One mutation at a time: building a binder for an excisionase family DNA-binding protein

Our target was an excisionase family DNA-binding protein from Lachnospiraceae, possibly a single domain of it.

Target sequence: MKTVVNETIKKEVSNSALTMTMDDFIGYIGAGKHTANKIVEQAKAKIYIGRRVLINMEKVKDYLNDISE

Starting binder: PSEAEAERARERNRRYGEIFADVRNEFEPLIREVARRRGGLLRIRIRIMARVITLILENPHMPPEELRRRIIRIIRRILQ

Everything that follows, structures and binding effects alike, came out of computer models and a predicted interface score, not out of a laboratory experiment.

The first mutant carried a single mutation, N to P at position 13, in the binder's first helix. It ranked worse than the parent, the starting design, which we therefore kept. In the parent, N13 rested against the target's M20. P13 lost that contact and made only a slight touch on the target's Y28, while the neighboring binder residue R14 lost its salt bridge with the target's D24. Proline fits poorly inside a helix, so a local disturbance of helix 1 is a likely reason for both losses.

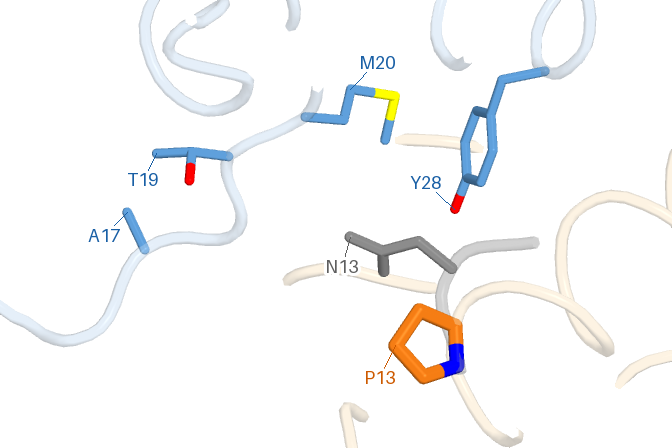
N to P at position 13, with the old side chain in gray, the new one in orange and the target's A17, T19, M20 and Y28 in blue. Throughout, dashed lines are the polar contacts of just the one model drawn; only those that persist from model to model count as bonds in the text.

Next came R to S at position 24, further along helix 1. Computed binding went down sharply, and the parent stayed as it was. The R24 side chain had been hydrogen-bonded to the backbone of the target's Y28. With S24, the model gave no placement we could trust, so there were no new contacts to read. Serine is polar too, but much shorter and uncharged, and it probably could not replace what the long arginine had been doing.

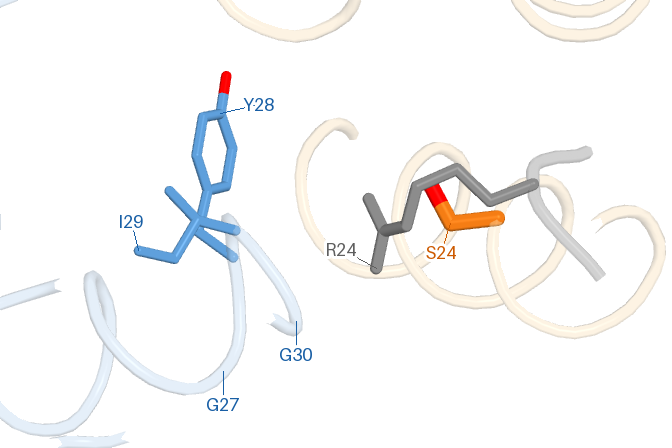
R to S at position 24, shown with the target's G27, Y28, I29 and G30.

The following mutant combined three mutations: F to Y at position 20, R to H at position 24 and R to S at position 47. Together they were predicted to diminish binding by a large margin, and none was kept. In the parent, F20 lightly touched the target's Y28, R24 bonded to that residue's backbone, and R47, in helix 2, bonded to the backbone of the target's S68 and lay against it. None of the three replacements was placed reliably. Two arginine hydrogen bonds were put at risk at once, which may be why the drop was so large, but the trial cannot say how much each mutation contributed.

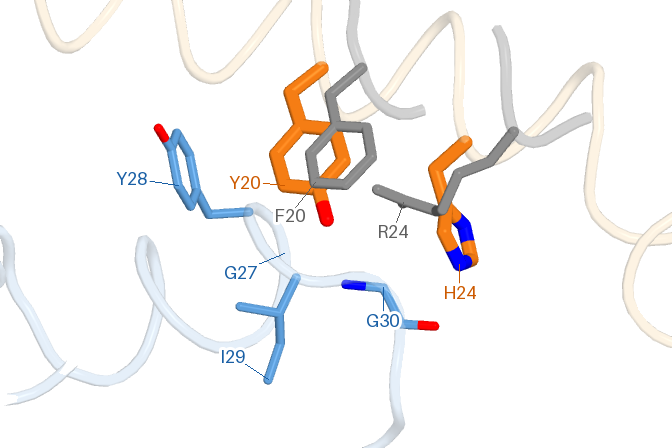
R to H at position 24 and F to Y at position 20, with the target's G27, Y28, I29 and G30.

Then we looked at L to R at position 30, near the end of helix 1. This mutant ranked about level with the parent, which was retained. Neither L30 nor R30 had a steady contact with the target. The binder's N13 did pick up a hydrogen bond to the backbone of the target's T19, yet the ranking hardly moved. A position facing away from the target can probably accept a charged side chain at little cost, and that fits what we saw here.

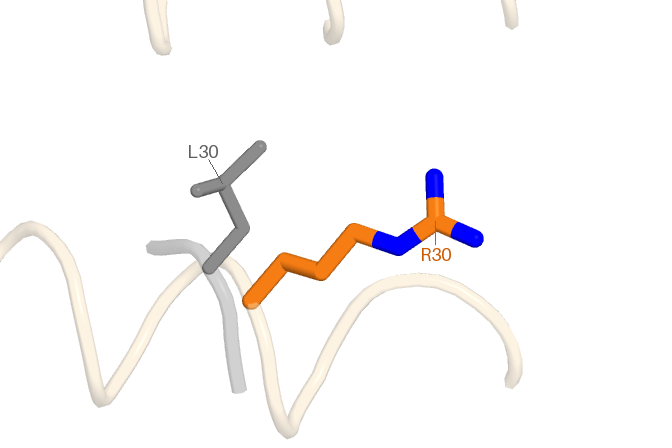
L to R at position 30, where no target residue is close enough to be drawn.

Another mutant had F to L at position 20, in helix 1. It was expected to hurt binding badly, and the parent was left unchanged. F20 had only a light touch on the target's Y28, and L20 could not be placed with confidence. Leucine is oily like phenylalanine but has no aromatic ring. The contacts alone don't tell us why such a modest-looking change should cost so much.

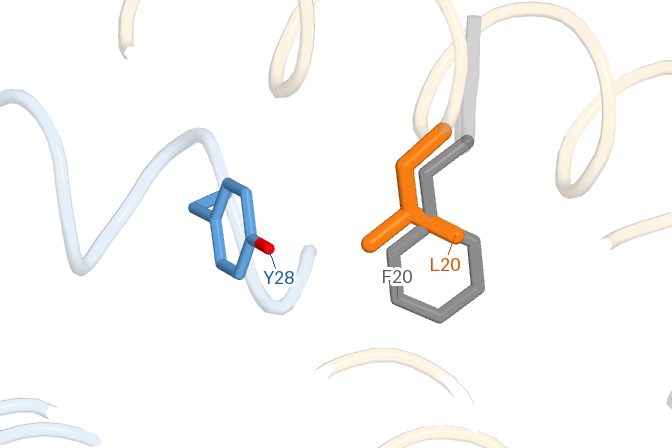
F to L at position 20, beside the target's Y28.

After that came F to I at position 20. Computed binding was essentially unchanged, so the parent kept F20. Here I20 settled against the target's Y28, more firmly than F20 had, and the binder's R24 gained a contact with the target's G30. On the other side of the ledger, R14 lost both its packing and its salt bridge with the target's D24. These gains and losses may roughly have cancelled. The result also warns us against saying that position 20 simply needs an aromatic ring: isoleucine held its ground where leucine did not, and the contacts don't settle why.

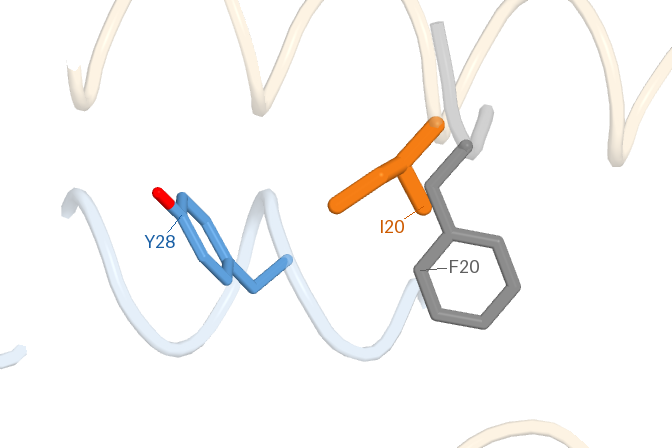
F to I at position 20, beside the target's Y28.

We then turned to helix 2, with M to R at position 49. The mutant ranked far worse, and M49 was retained. In the parent, M49 lay against the target's I29, one oily side chain on another. R49 had no dependable placement. The likely trouble is charge: arginine would have to give up water to sit against a greasy surface, and no acidic partner for it appeared in the model.

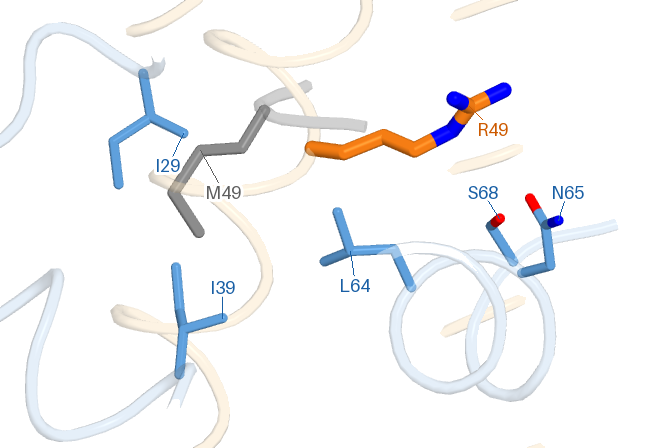
M to R at position 49, with the target's I29, I39, L64, N65 and S68.

The next mutant carried Y to Q at position 16 in helix 1, L to R at position 42 in helix 2 and I to R at position 72 in helix 3. This set was predicted to boost binding, and all three mutations went into the new parent. Y16 had only grazed the target's Y28, whereas Q16 lay against it. Positions 42 and 72 had no steady contact with the target before or after. Elsewhere, N13 gained a hydrogen bond to the backbone of the target's T19. Swapping two oily residues for charged ones away from the interface may simply suit a surface exposed to water, but with three mutations made together, we can't assign the credit.

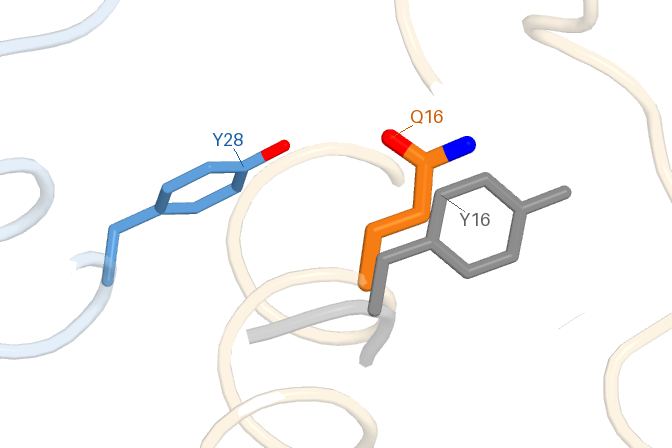
Y to Q at position 16, beside the target's Y28.

On that new parent, a triple mutant brought A to Q at position 9, R to I at position 24 and I to L at position 53. Computed binding fell a long way, and the parent stood. A9 had lightly touched the target's A17, R24 had bonded to the backbone of the target's Y28, and I53, in helix 2, had packed against the target's M57 and K61. All three new side chains lacked a reliable pose. Isoleucine at position 24 cannot make the side-chain hydrogen bond that arginine made, which is one plausible source of the loss. The other two mutations may have added to it, and this trial doesn't separate them.

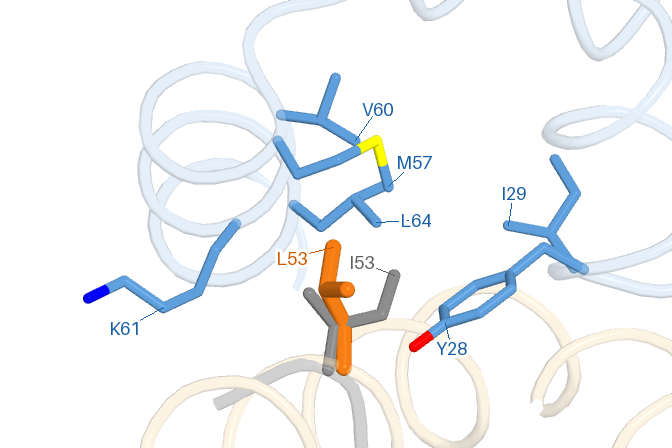
I to L at position 53, with the target's Y28, I29, M57, V60, K61 and L64.

Next up was I to M at position 46, in helix 2. The mutant ranked worse, and I46 was kept. I46 had sat against the target's I67 and S68. M46 held on to I67, gave up S68 and reached the target's I39 instead. Both side chains are oily, so polarity isn't the issue. Perhaps the compact, branched isoleucine fills this spot better than the longer, floppier methionine.

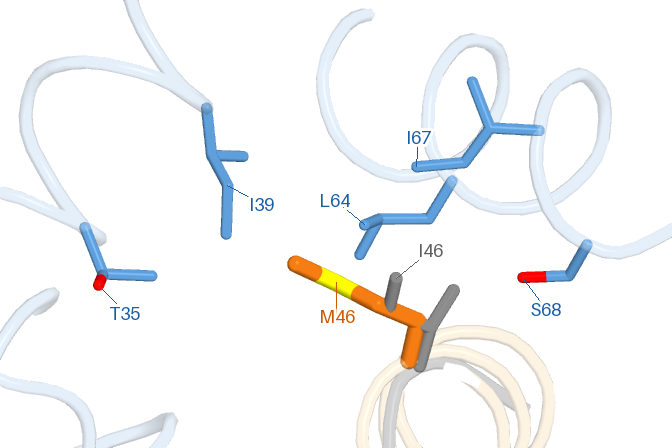
I to M at position 46, with the target's T35, I39, L64, I67 and S68.

A further helix 2 mutant had A to M at position 50. It was expected to hurt binding severely, so the parent carried on with A50. This small alanine had nestled against the target's L64 and N65. M50 gave no trustworthy pose. Since methionine is much bulkier, the simplest inference is crowding: where alanine fits closely, there may be no room for a long side chain.

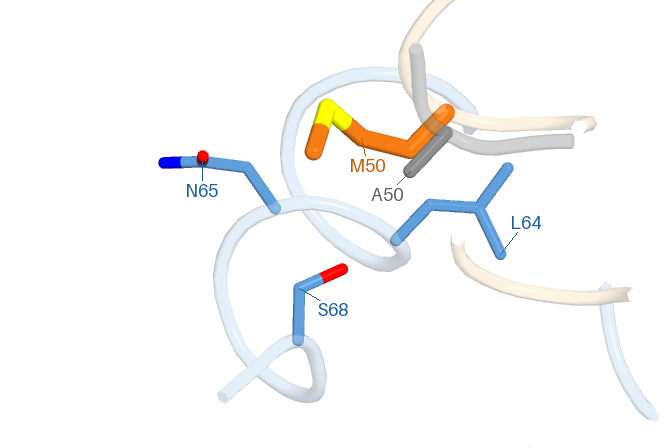
A to M at position 50, with the target's L64, N65 and S68.

Back in helix 1, the following mutant had A to R at position 21. It ranked about the same as the parent, which did not change. A21 had just grazed the target's G27, and R21 did no more than that. A long, charged side chain was tolerated here, probably because it could stay in water at the edge of the interface, but it earned nothing measurable in the model.

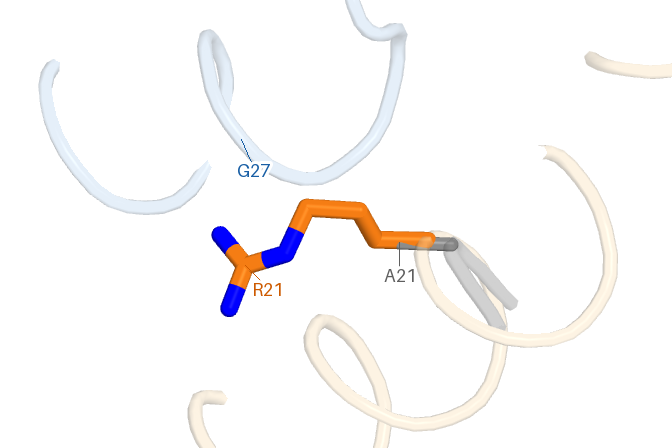
A to R at position 21, beside the target's G27.

Position 13 came up with a different residue, N to Y. This mutant ranked worse, and N13 remained in the parent. By then N13 was hydrogen-bonded to the backbone of the target's T19 and lay against M20. Y13 traded that for a hydrogen bond to the backbone of the target's A17 and packing on A17, L18 and M20. On paper that is more contact, not less, so the list doesn't explain the drop. The bulk of the tyrosine ring may have come at a price the contacts don't show.

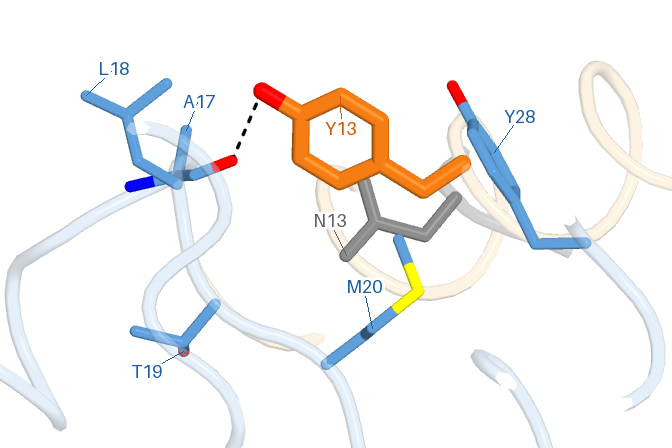
N to Y at position 13, with the target's A17, L18, T19, M20 and Y28.

The same position then received N to L. Computed binding went up, and L13 joined the parent. The hydrogen bond to T19's backbone was gone, but L13 packed against the target's L18, M20, Y28 and M57. Nearby, the binder's R10 gained contact with T19, and M49 gained contact with L64. An oily side chain of moderate size probably suits this mostly greasy patch better than polar asparagine.

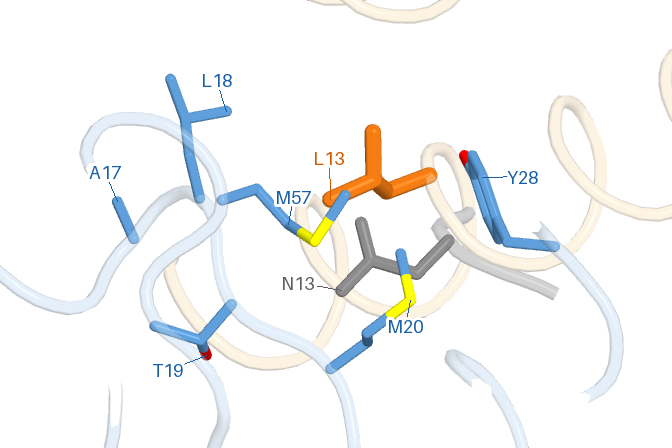
N to L at position 13, with the target's A17, L18, T19, M20, Y28 and M57.

Near the start of helix 1, a mutant had E to G at position 3. The ranking barely shifted, and the parent kept E3. Neither residue held a steady contact with the target, although L13 lost its packing on the target's L18. With no interaction of its own to lose in this parent, E3 was probably easy to replace.

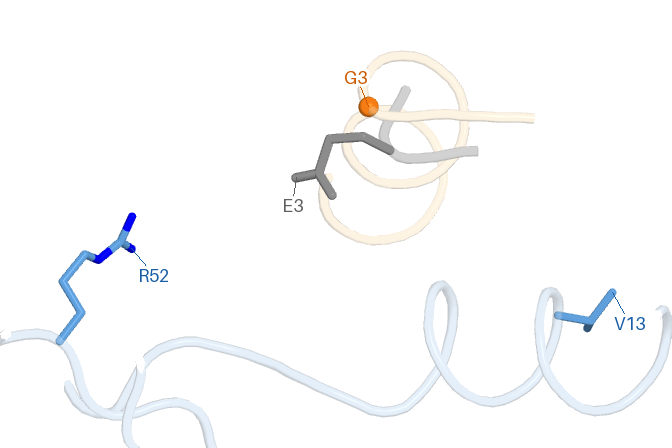
E to G at position 3, with the target's V13 and R52.

The next mutation was Q to K at position 16, in helix 1. The mutant ranked better, and K16 became part of the parent. In the latest parent, Q16 had no longer held a steady contact, and K16 only brushed the target's Y28. R10 gained contact with the target's M20, while L13 gave up M57. Such small changes don't fully account for the gain. A charged, flexible lysine may be at ease on the watery rim of the interface.

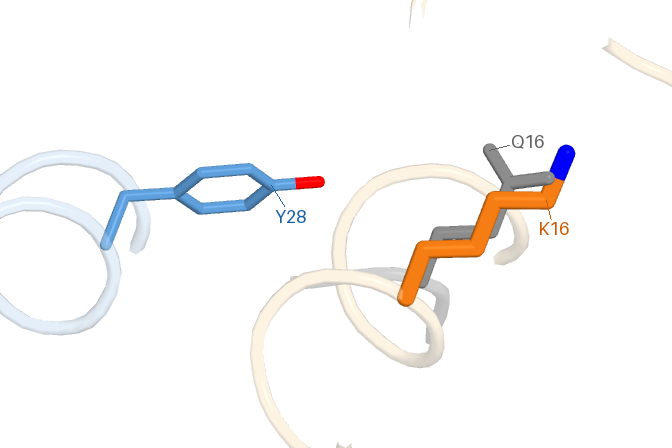
Q to K at position 16, beside the target's Y28.

Then came R to L at position 24. Predicted binding went down, and R24 was kept. The arginine side chain was now hydrogen-bonded to the backbone of both G27 and Y28 on the target. L24 only skimmed the target's I29, and the backbone hydrogen bond from the binder's L13 to Y28 vanished as well. Leucine has no side-chain group to form hydrogen bonds, so losing those of R24 is a reasonable explanation.

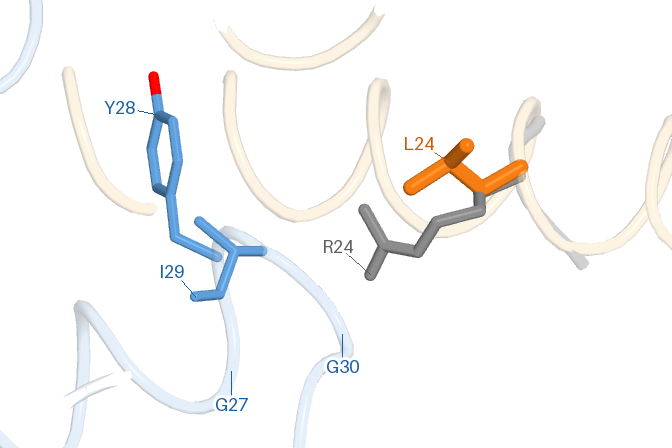
R to L at position 24, with the target's G27, Y28, I29 and G30.

Another triple mutant had E to R at position 3, A to R at position 4 and E to D at position 58. It ranked about even with the parent, and none of the three was adopted. E3 now formed a salt bridge with the target's R52, which R3 lost, as expected when a negative charge becomes positive. R10 also lost its packing on the target's L54. Position 4 had no steady contact either way, and position 58, in helix 2, only brushed the target's K61 with either acid. The lost salt bridge apparently mattered little, or something in the set made up for it.

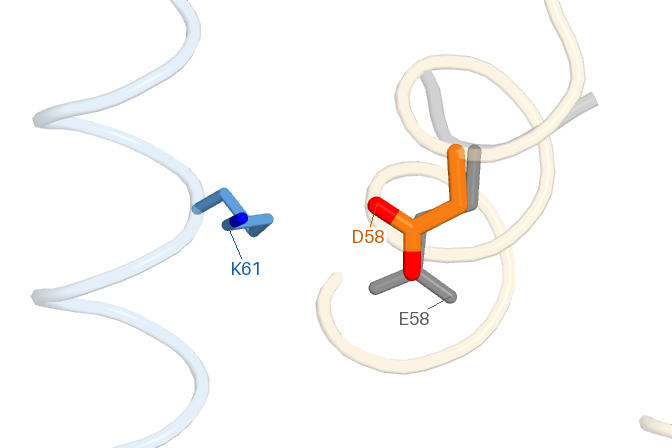
E to D at position 58, beside the target's K61.

The best design was therefore the parent holding L13, K16, R42 and R72, and it was predicted to bind far better than the starting design.

Final binder: PSEAEAERARERLRRKGEIFADVRNEFEPLIREVARRRGGLRRIRIRIMARVITLILENPHMPPEELRRRIRRIIRRILQ

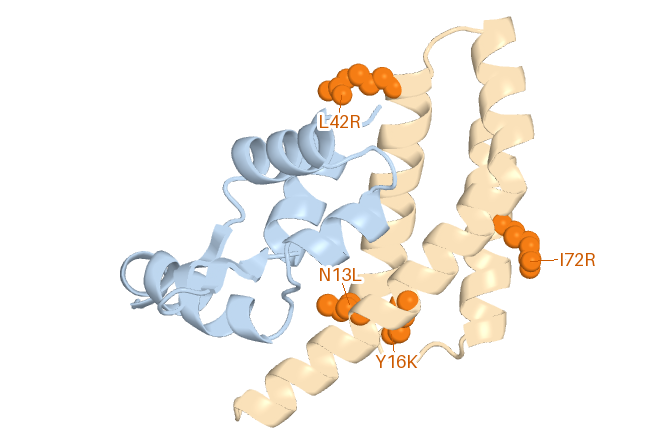
The whole final complex, with the target in pale blue, the binder in pale orange and the side chains that differ from the start as orange spheres.

So what does this target want from a binder, as far as the predictions go? In helix 1, they favor arginine at position 24, long and able to hydrogen-bond to the backbone of the target's G27 and Y28. Serine and leucine each ranked worse there alone, and histidine and isoleucine appeared only in triple mutants that did poorly. Position 13 favored leucine against the target's L18 and M20, over asparagine, proline or tyrosine. Position 20, facing Y28, accepted phenylalanine or isoleucine but not leucine, and tyrosine was tried only in company. Position 16 did well with polar residues, with lysine the better supported, since glutamine arrived alongside two other mutations.

In helix 2, the predictions favor a snug, oily face: isoleucine at 46, methionine at 49 and alanine at 50. Avoid a charge at 49 and extra bulk at 50. Keeping isoleucine at 53 and arginine at 47 is sensible, but the evidence is weaker, because each was changed only as part of a triple mutant.

Away from the contacts there is more freedom. Arginine was tolerated at 21 and 30, and arginines at 42 and 72 came in with a set that ranked better. The salt bridge from E3 to the target's R52 looks optional. And as Y13 showed, a longer list of contacts does not guarantee a better prediction.